Interviewer: The target is ribonuclease VapC, with this sequence: MAGDPAARRAYLDASAAVKLVLVEPESATLRAFLEPMATMSSSELLKAELVRAVRRRAEAVEWSRGRLLDKATELLDVMDLFTLDGAVFSLAGHLDPVSVRALDALHVATALQVAPLRAFVSYDRRQLDAARRAGLSTVSPGAEAA

The starting binder is: MSDRDEFLDDLFDELSTELFERIGSSKKARKAQKEFAKKVNKSVEKGETMTEEQKEATKVKMQKILEEVLEKAGQ

Predicted complex (target, then binder):
Amino acid sequence: MAGDPAARRAYLDASAAVKLVLVEPESATLRAFLEPMATMSSSELLKAELVRAVRRRAEAVEWSRGRLLDKATELLDVMDLFTLDGAVFSLAGHLDPVSVRALDALHVATALQVAPLRAFVSYDRRQLDAARRAGLSTVSPGAEAA
Amino acid sequence: MSDRDEFLDDLFDELSTELFERIGSSKKARKAQKEFAKKVNKSVEKGETMTEEQKEATKVKMQKILEEVLEKAGQ
């Protein structure tokens, strides 16, 4: 039987996606983790989040602004980006606990709608907590163990 | 995208990767990369193209900056 595509799908939030655009300490390990994945997925939120995150992190490297934005566009073009429709908004609004940030809840709700996933990939503590509480399998490749 | 910007971006990424391999700690590595970026940004010339001689001189300069940053980080 052919391999299960869901077993090889990763969902990335902005904190993970930015490490594919910028060279950061975790980038090499993250790329190695993602190499066997059939798809990289996220929400259409990433179209705004990634660009803004790249802009914030690229401030000190004036020579690379254009290249970093091009790299971000290229990444978004190869990812499966899922729309924020009424079902996703409704699910996000009802996720527990109520203290979960709205953007974190939208990523979790999107990930649940596209499940099953091999991994929910994030480096943001609050995002990871929200995903874990919803039953998603979380990972932060290359991050130091707590 | 200018020839200069492409050269600097590729070299910066290559040297950042070396920096991360040598420091090990993500927190220290991130701090060191910010210092590396700041020093490189102040030391590179403006322009759109670079001669091969300019590229070689820049490689030497950026490597020296990398070693200074690594020494300061205790490496």

Designer: Every structure and outcome here is a computed prediction, and none has been tested by experiment.

Interviewer: The first round is N41Q, in the binder's second helix, where N41 rests against target W63. Would it make the binder better?

Designer: Probably, yes, and it becomes the working design. Q41 touches target A60 and W63 and hydrogen bonds to the backbone of E59, V61 and E62. Glutamine's extra methylene likely carries the amide within reach of that backbone.

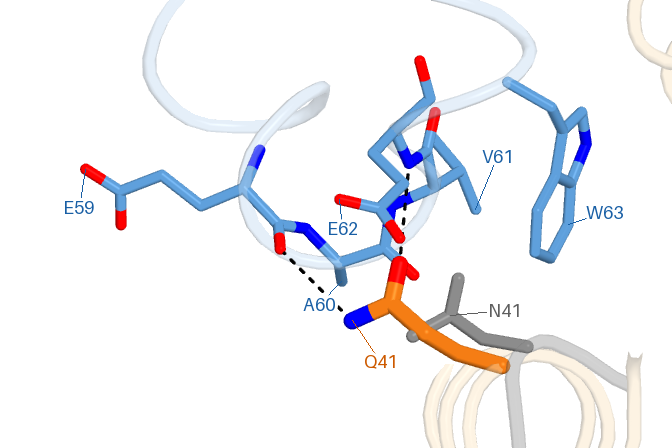
N41Q beside target E59 to W63, with the old side chain gray, the new one orange and target residues blue. Here and below, any dashes link polar atoms that lie close in one sampled model; the text goes by what most predictions agree on, which may be fewer bonds.

Interviewer: In the first helix, binder D9 hydrogen bonds to target S64 and forms a salt bridge with R67. Can you tell me whether D9F damages the interface?

Designer: No, predicted binding holds about level, and the working design stays as it is. F9 lies against target S64, R67 and L68, so new nonpolar contact may repay the lost polar bonds.

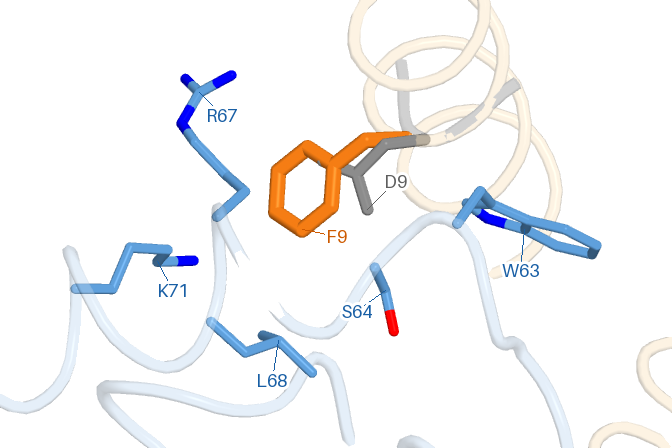
D9F with target W63, S64, R67, L68 and K71.

Interviewer: In the same helix, binder E6 pairs with target R67, and binder L8 leans on target W63. Does the design bind better with E6P and L8V?

Designer: No, it is predicted to bind worse, so neither is kept. P6 touches R67 without a salt bridge, V8 only grazes W63, and binder D5 loses its W63 contact. Proline may strain the helix and valine may be too short, but I cannot separate their effects.

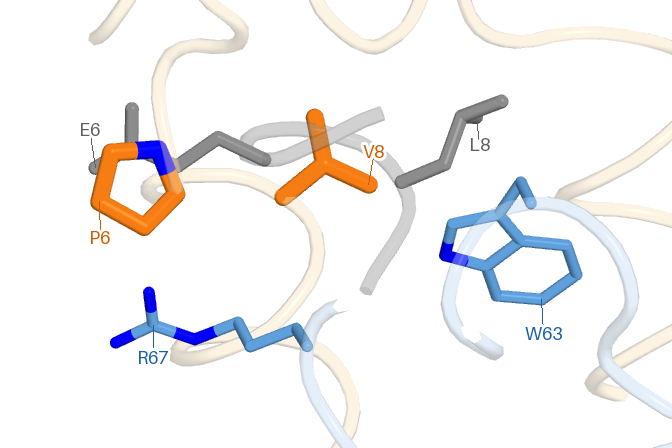
E6P and L8V with target W63 and R67.

Interviewer: Binder M1, at the chain's tip, touches target R67, while F20 in the first helix covers target V23, E24 and P25. Do M1Q and F20Y tend to improve or spoil binding?

Designer: They are predicted to spoil it badly, and both are dropped. Each keeps its contacts and adds a hydrogen bond to the target backbone, Q1 at R67 and Y20 at V23. However, binder Q33 loses its own bond to V23, and binder Q41 its bond to target E59. The new bonds may come at the expense of existing ones.

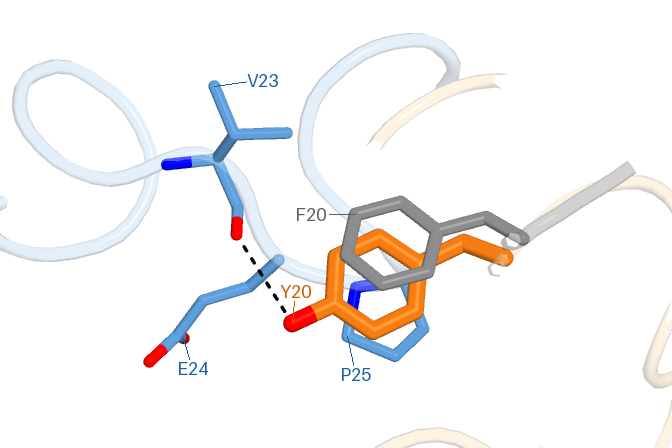
F20Y with target V23, E24 and P25.

Interviewer: Would F20Y alone, over that same target patch, make the binder better?

Designer: Probably not; it looks worse, so F20 stays. Y20 again bonds to the backbone of target V23 while binder Q33 lets go, suggesting that the added hydroxyl disturbs a close fit. The loss is milder than before, so M1Q probably added harm there.

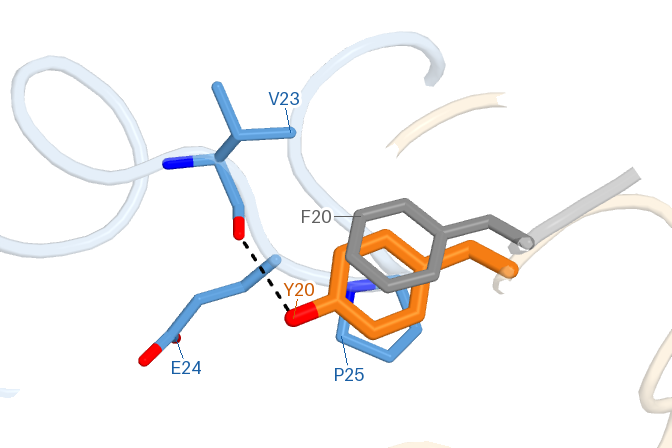
F20Y beside target V23 to P25.

Interviewer: Next, D9F returns with A37M. Binder D9 bonds to target S64 and R67, and A37 in the second helix scarcely reaches target A60, V61 and W63. Does this pair damage the interface?

Designer: No, it is predicted to benefit binding, and both join the working design. M37 settles against target R57 and V61, F9 meets target W63, S64, R67 and L68, and binder Q41 gains a hydrogen bond to W63. Since D9F alone changed little, methionine filling spare room is the likely gain, though it may depend on F9.

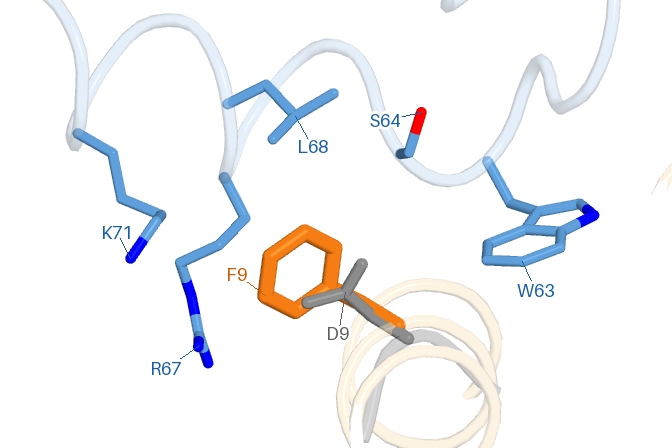
D9F among target W63, S64, R67, L68 and K71.

Interviewer: Binder Q33, in the second helix, hydrogen bonds to the backbone of target V23. Is binding better with Q33M?

Designer: No, the prediction is far worse, and Q33 stays. M33 finds no stable contact, and binder S25 loses its hydrogen bond to target E144. Methionine is similar in size but has no amide, so this position appears to need a polar partner for the backbone.

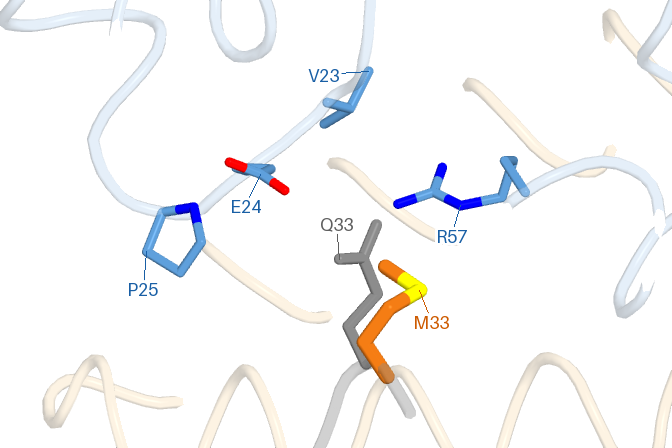
Q33M with target V23, E24, P25 and R57.

Interviewer: Back in the first helix, binder E6 pairs with target R67, and binder D13 touches target V23. Could you tell me whether E6D and D13E improve or spoil binding?

Designer: They are expected to improve it, and both are carried forward. D6 keeps the R67 salt bridge, while E13 still touches V23 and adds a salt bridge to target K71. Glutamate's longer reach is a plausible reason, although neither mutation is tried alone.

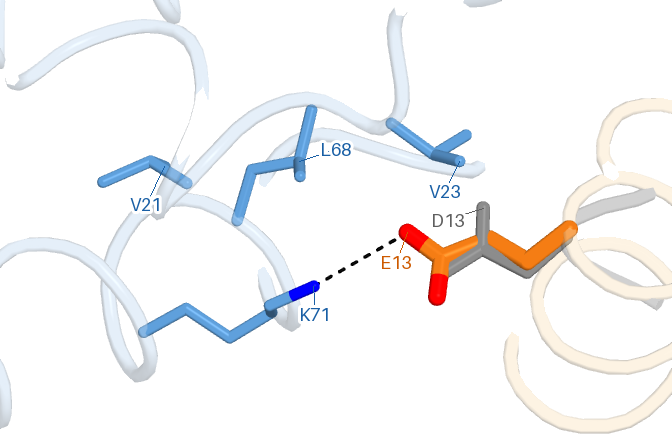
D13E with target V21, V23, L68 and K71.

Interviewer: Binder M1 now lies against target G66 and R67. Would M1S make the binder better?

Designer: Probably not; it looks unchanged, and the working design keeps M1. S1 only brushes R67, which suggests that methionine's contacts at this end of the chain contribute little.

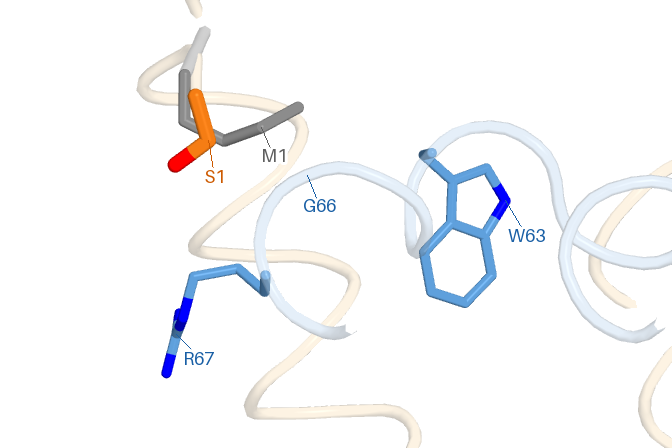
M1S with target W63, G66 and R67.

Interviewer: Binder F20 sits on target V23, E24 and P25, while K61, in the binder's third helix, has no lasting target contact. Do F20W and K61R damage the interface?

Designer: Yes, predicted binding suffers, and neither is kept. R61 also stays clear of the target. W20 covers the same patch and bonds to the V23 backbone, but binder S26 loses its backbone hydrogen bond to target E144. The larger ring may shift that nearby part of the binder.

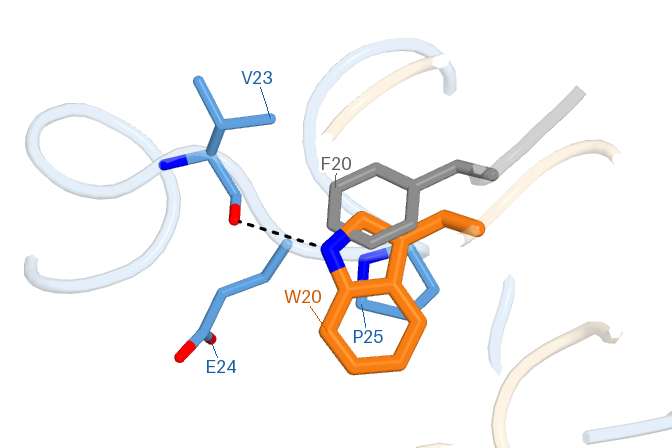
F20W with target V23, E24 and P25.

Interviewer: Does the binder hold the target better with just F20W, replacing the phenylalanine on that patch?

Designer: No, it is predicted to do far worse, so F20 remains. W20 touches target E24 and P25 but loses V23, and binder S25 and S26 lose their hydrogen bonds to target E144. As with tyrosine, a bigger side chain seems to fit poorly. The contacts do not explain why the loss is smaller alongside K61R.

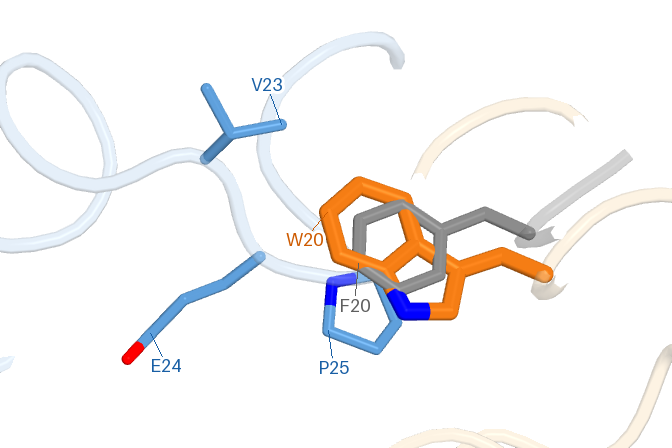
F20W beside target V23 to P25.

Interviewer: In the first helix, binder R4 forms a salt bridge with target E62, as binder D10 does with target R67. Do R4I and D10R tend to improve or spoil binding?

Designer: They spoil predicted binding severely and are discarded. Neither new residue holds a contact with the target. Isoleucine cannot pair with an acid, and R10 puts positive charge near R67, so lost charge matching is the likely cause, though each mutation's share is unknown.

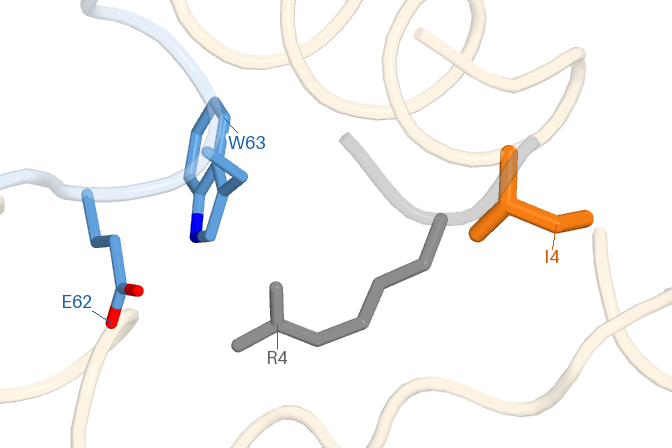
R4I with target E62 and W63.

Interviewer: Binder D5 touches target W63 but sits near the like charge of target E62, and binder D6 pairs with target R67. Would D5M and D6Q make the binder better?

Designer: Probably not; it looks far worse, and both aspartates stay. The binder can no longer be placed on the target with confidence, so there are no new contacts to interpret. Removing the acids might weaken attraction to R67 or destabilize the start of the helix, but that is conjecture.

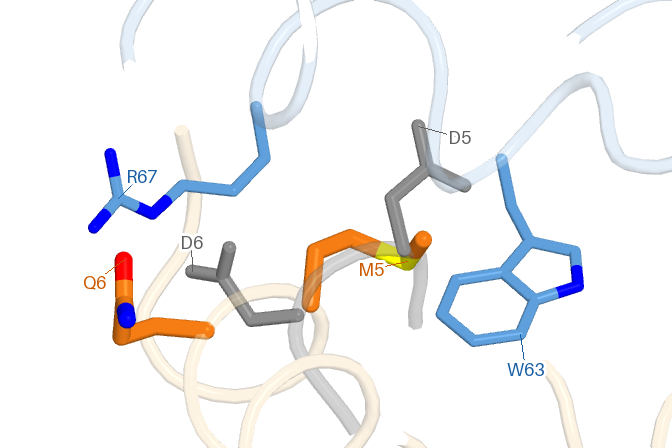
D5M and D6Q with target W63 and R67.

Interviewer: Binder M1 meets target G66 and R67, and binder L8 rests on target W63. Can you say whether M1H and L8A damage the interface?

Designer: Yes, binding is expected to suffer greatly, so neither is adopted. H1 and A8 make no stable contact, binder D5 leaves W63, and binder R4 loses its salt bridge to target E62. Because serine was tolerated at position 1, I suspect the missing leucine, though histidine may do harm of its own.

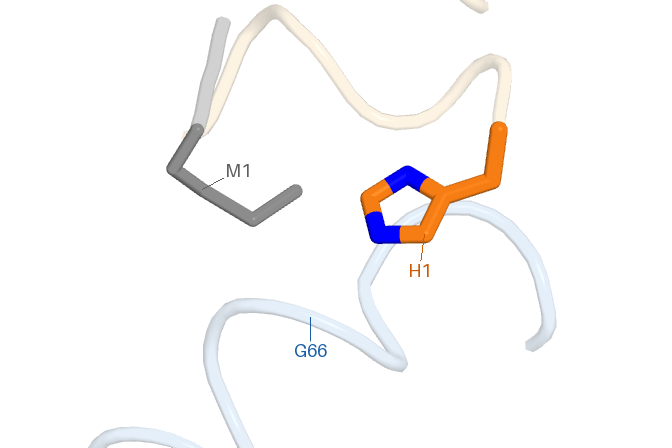
M1H near target G66, with the old binder laid onto the new pose.

Interviewer: Binder D5 sits by target E62 and W63, and binder M37 against target R57 and V61. Is binding better with D5E and M37I?

Designer: No, it is modelled as worse, and the working design stands. E5 keeps the W63 contact and is no longer close to E62, but I37 only skims target R57, A60 and V61. Binder Q41 also loses its hydrogen bonds to E62 and W63. The shorter, branched isoleucine may fill the space poorly, though E5 could share the blame.

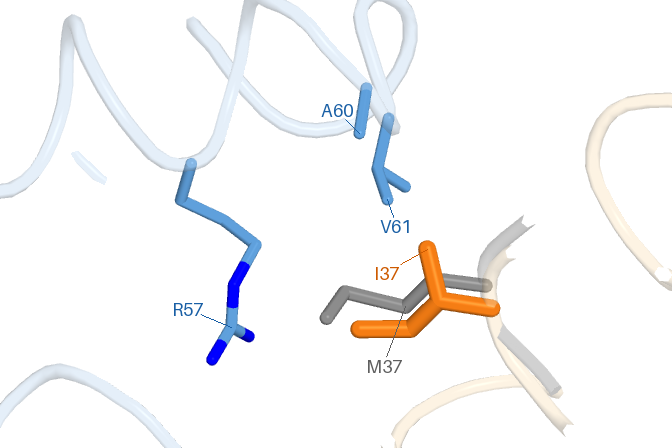
M37I with target R57, A60 and V61.

Interviewer: Binder F12, in the first helix, lies against target W63, and binder Q41 hydrogen bonds to W63 and the target backbone at E62. Do F12A and Q41M tend to improve or spoil binding?

Designer: They are predicted to spoil it heavily, and both are dropped. A12 still touches W63, with a much smaller side chain. M41 meets target V61 but makes neither hydrogen bond, and binder R4 loses its salt bridge. Losing the ring, the amide or both probably loosens the fit around W63.

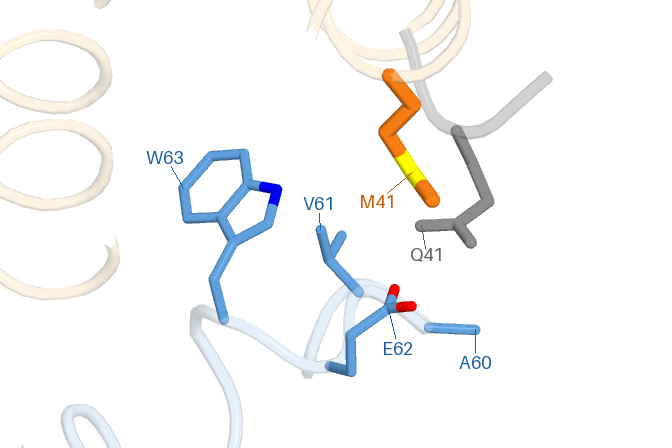
Q41M with target A60, V61, E62 and W63.

Interviewer: Which design comes out best overall?

Designer: The working design from the eighth round, carrying E6D, D9F, D13E, A37M and N41Q. It is predicted to bind far better than the start, with a confidently modelled interface. Its sequence is: MSDRDDFLFDLFEELSTELFERIGSSKKARKAQKEFMKKVQKSVEKGETMTEEQKEATKVKMQKILEEVLEKAGQ

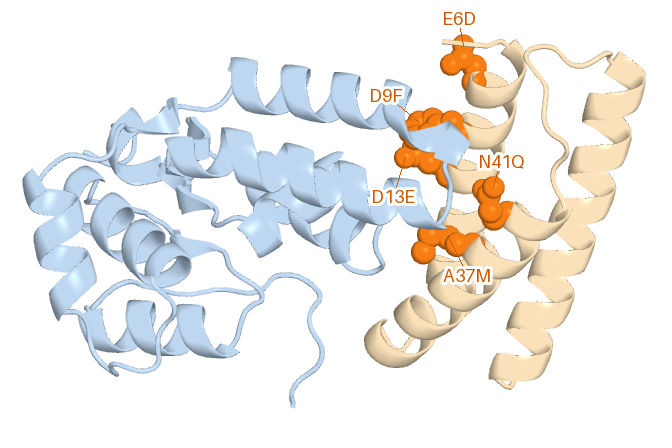
The final complex, with the target pale blue, the binder pale orange and the side chains that differ from the start as orange spheres.

Interviewer: What does this target want from a binder?

Designer: The predictions favor substantial nonpolar side chains around target W63: binder L8 and F12 on the tryptophan itself, F9 toward target L68, and M37 against target R57 and V61. They favor glutamines at binder positions 33 and 41, bonding to the target backbone at V23 and E62, and phenylalanine at position 20 over target V23 to P25.

They also favor matched charges, with acids at binder positions 6 and 10 facing target R67, glutamate at 13 reaching target K71, and arginine at 4 facing target E62. The evidence is clearest for positions 20, 33 and 41, since the rest leans on paired mutations.

The predictions argue against enlarging the ring at 20, swapping those glutamines for methionine, shrinking the side chains around W63, or removing the paired charges. An added hydrogen bond does not assure a better prediction, particularly when an existing one is lost nearby.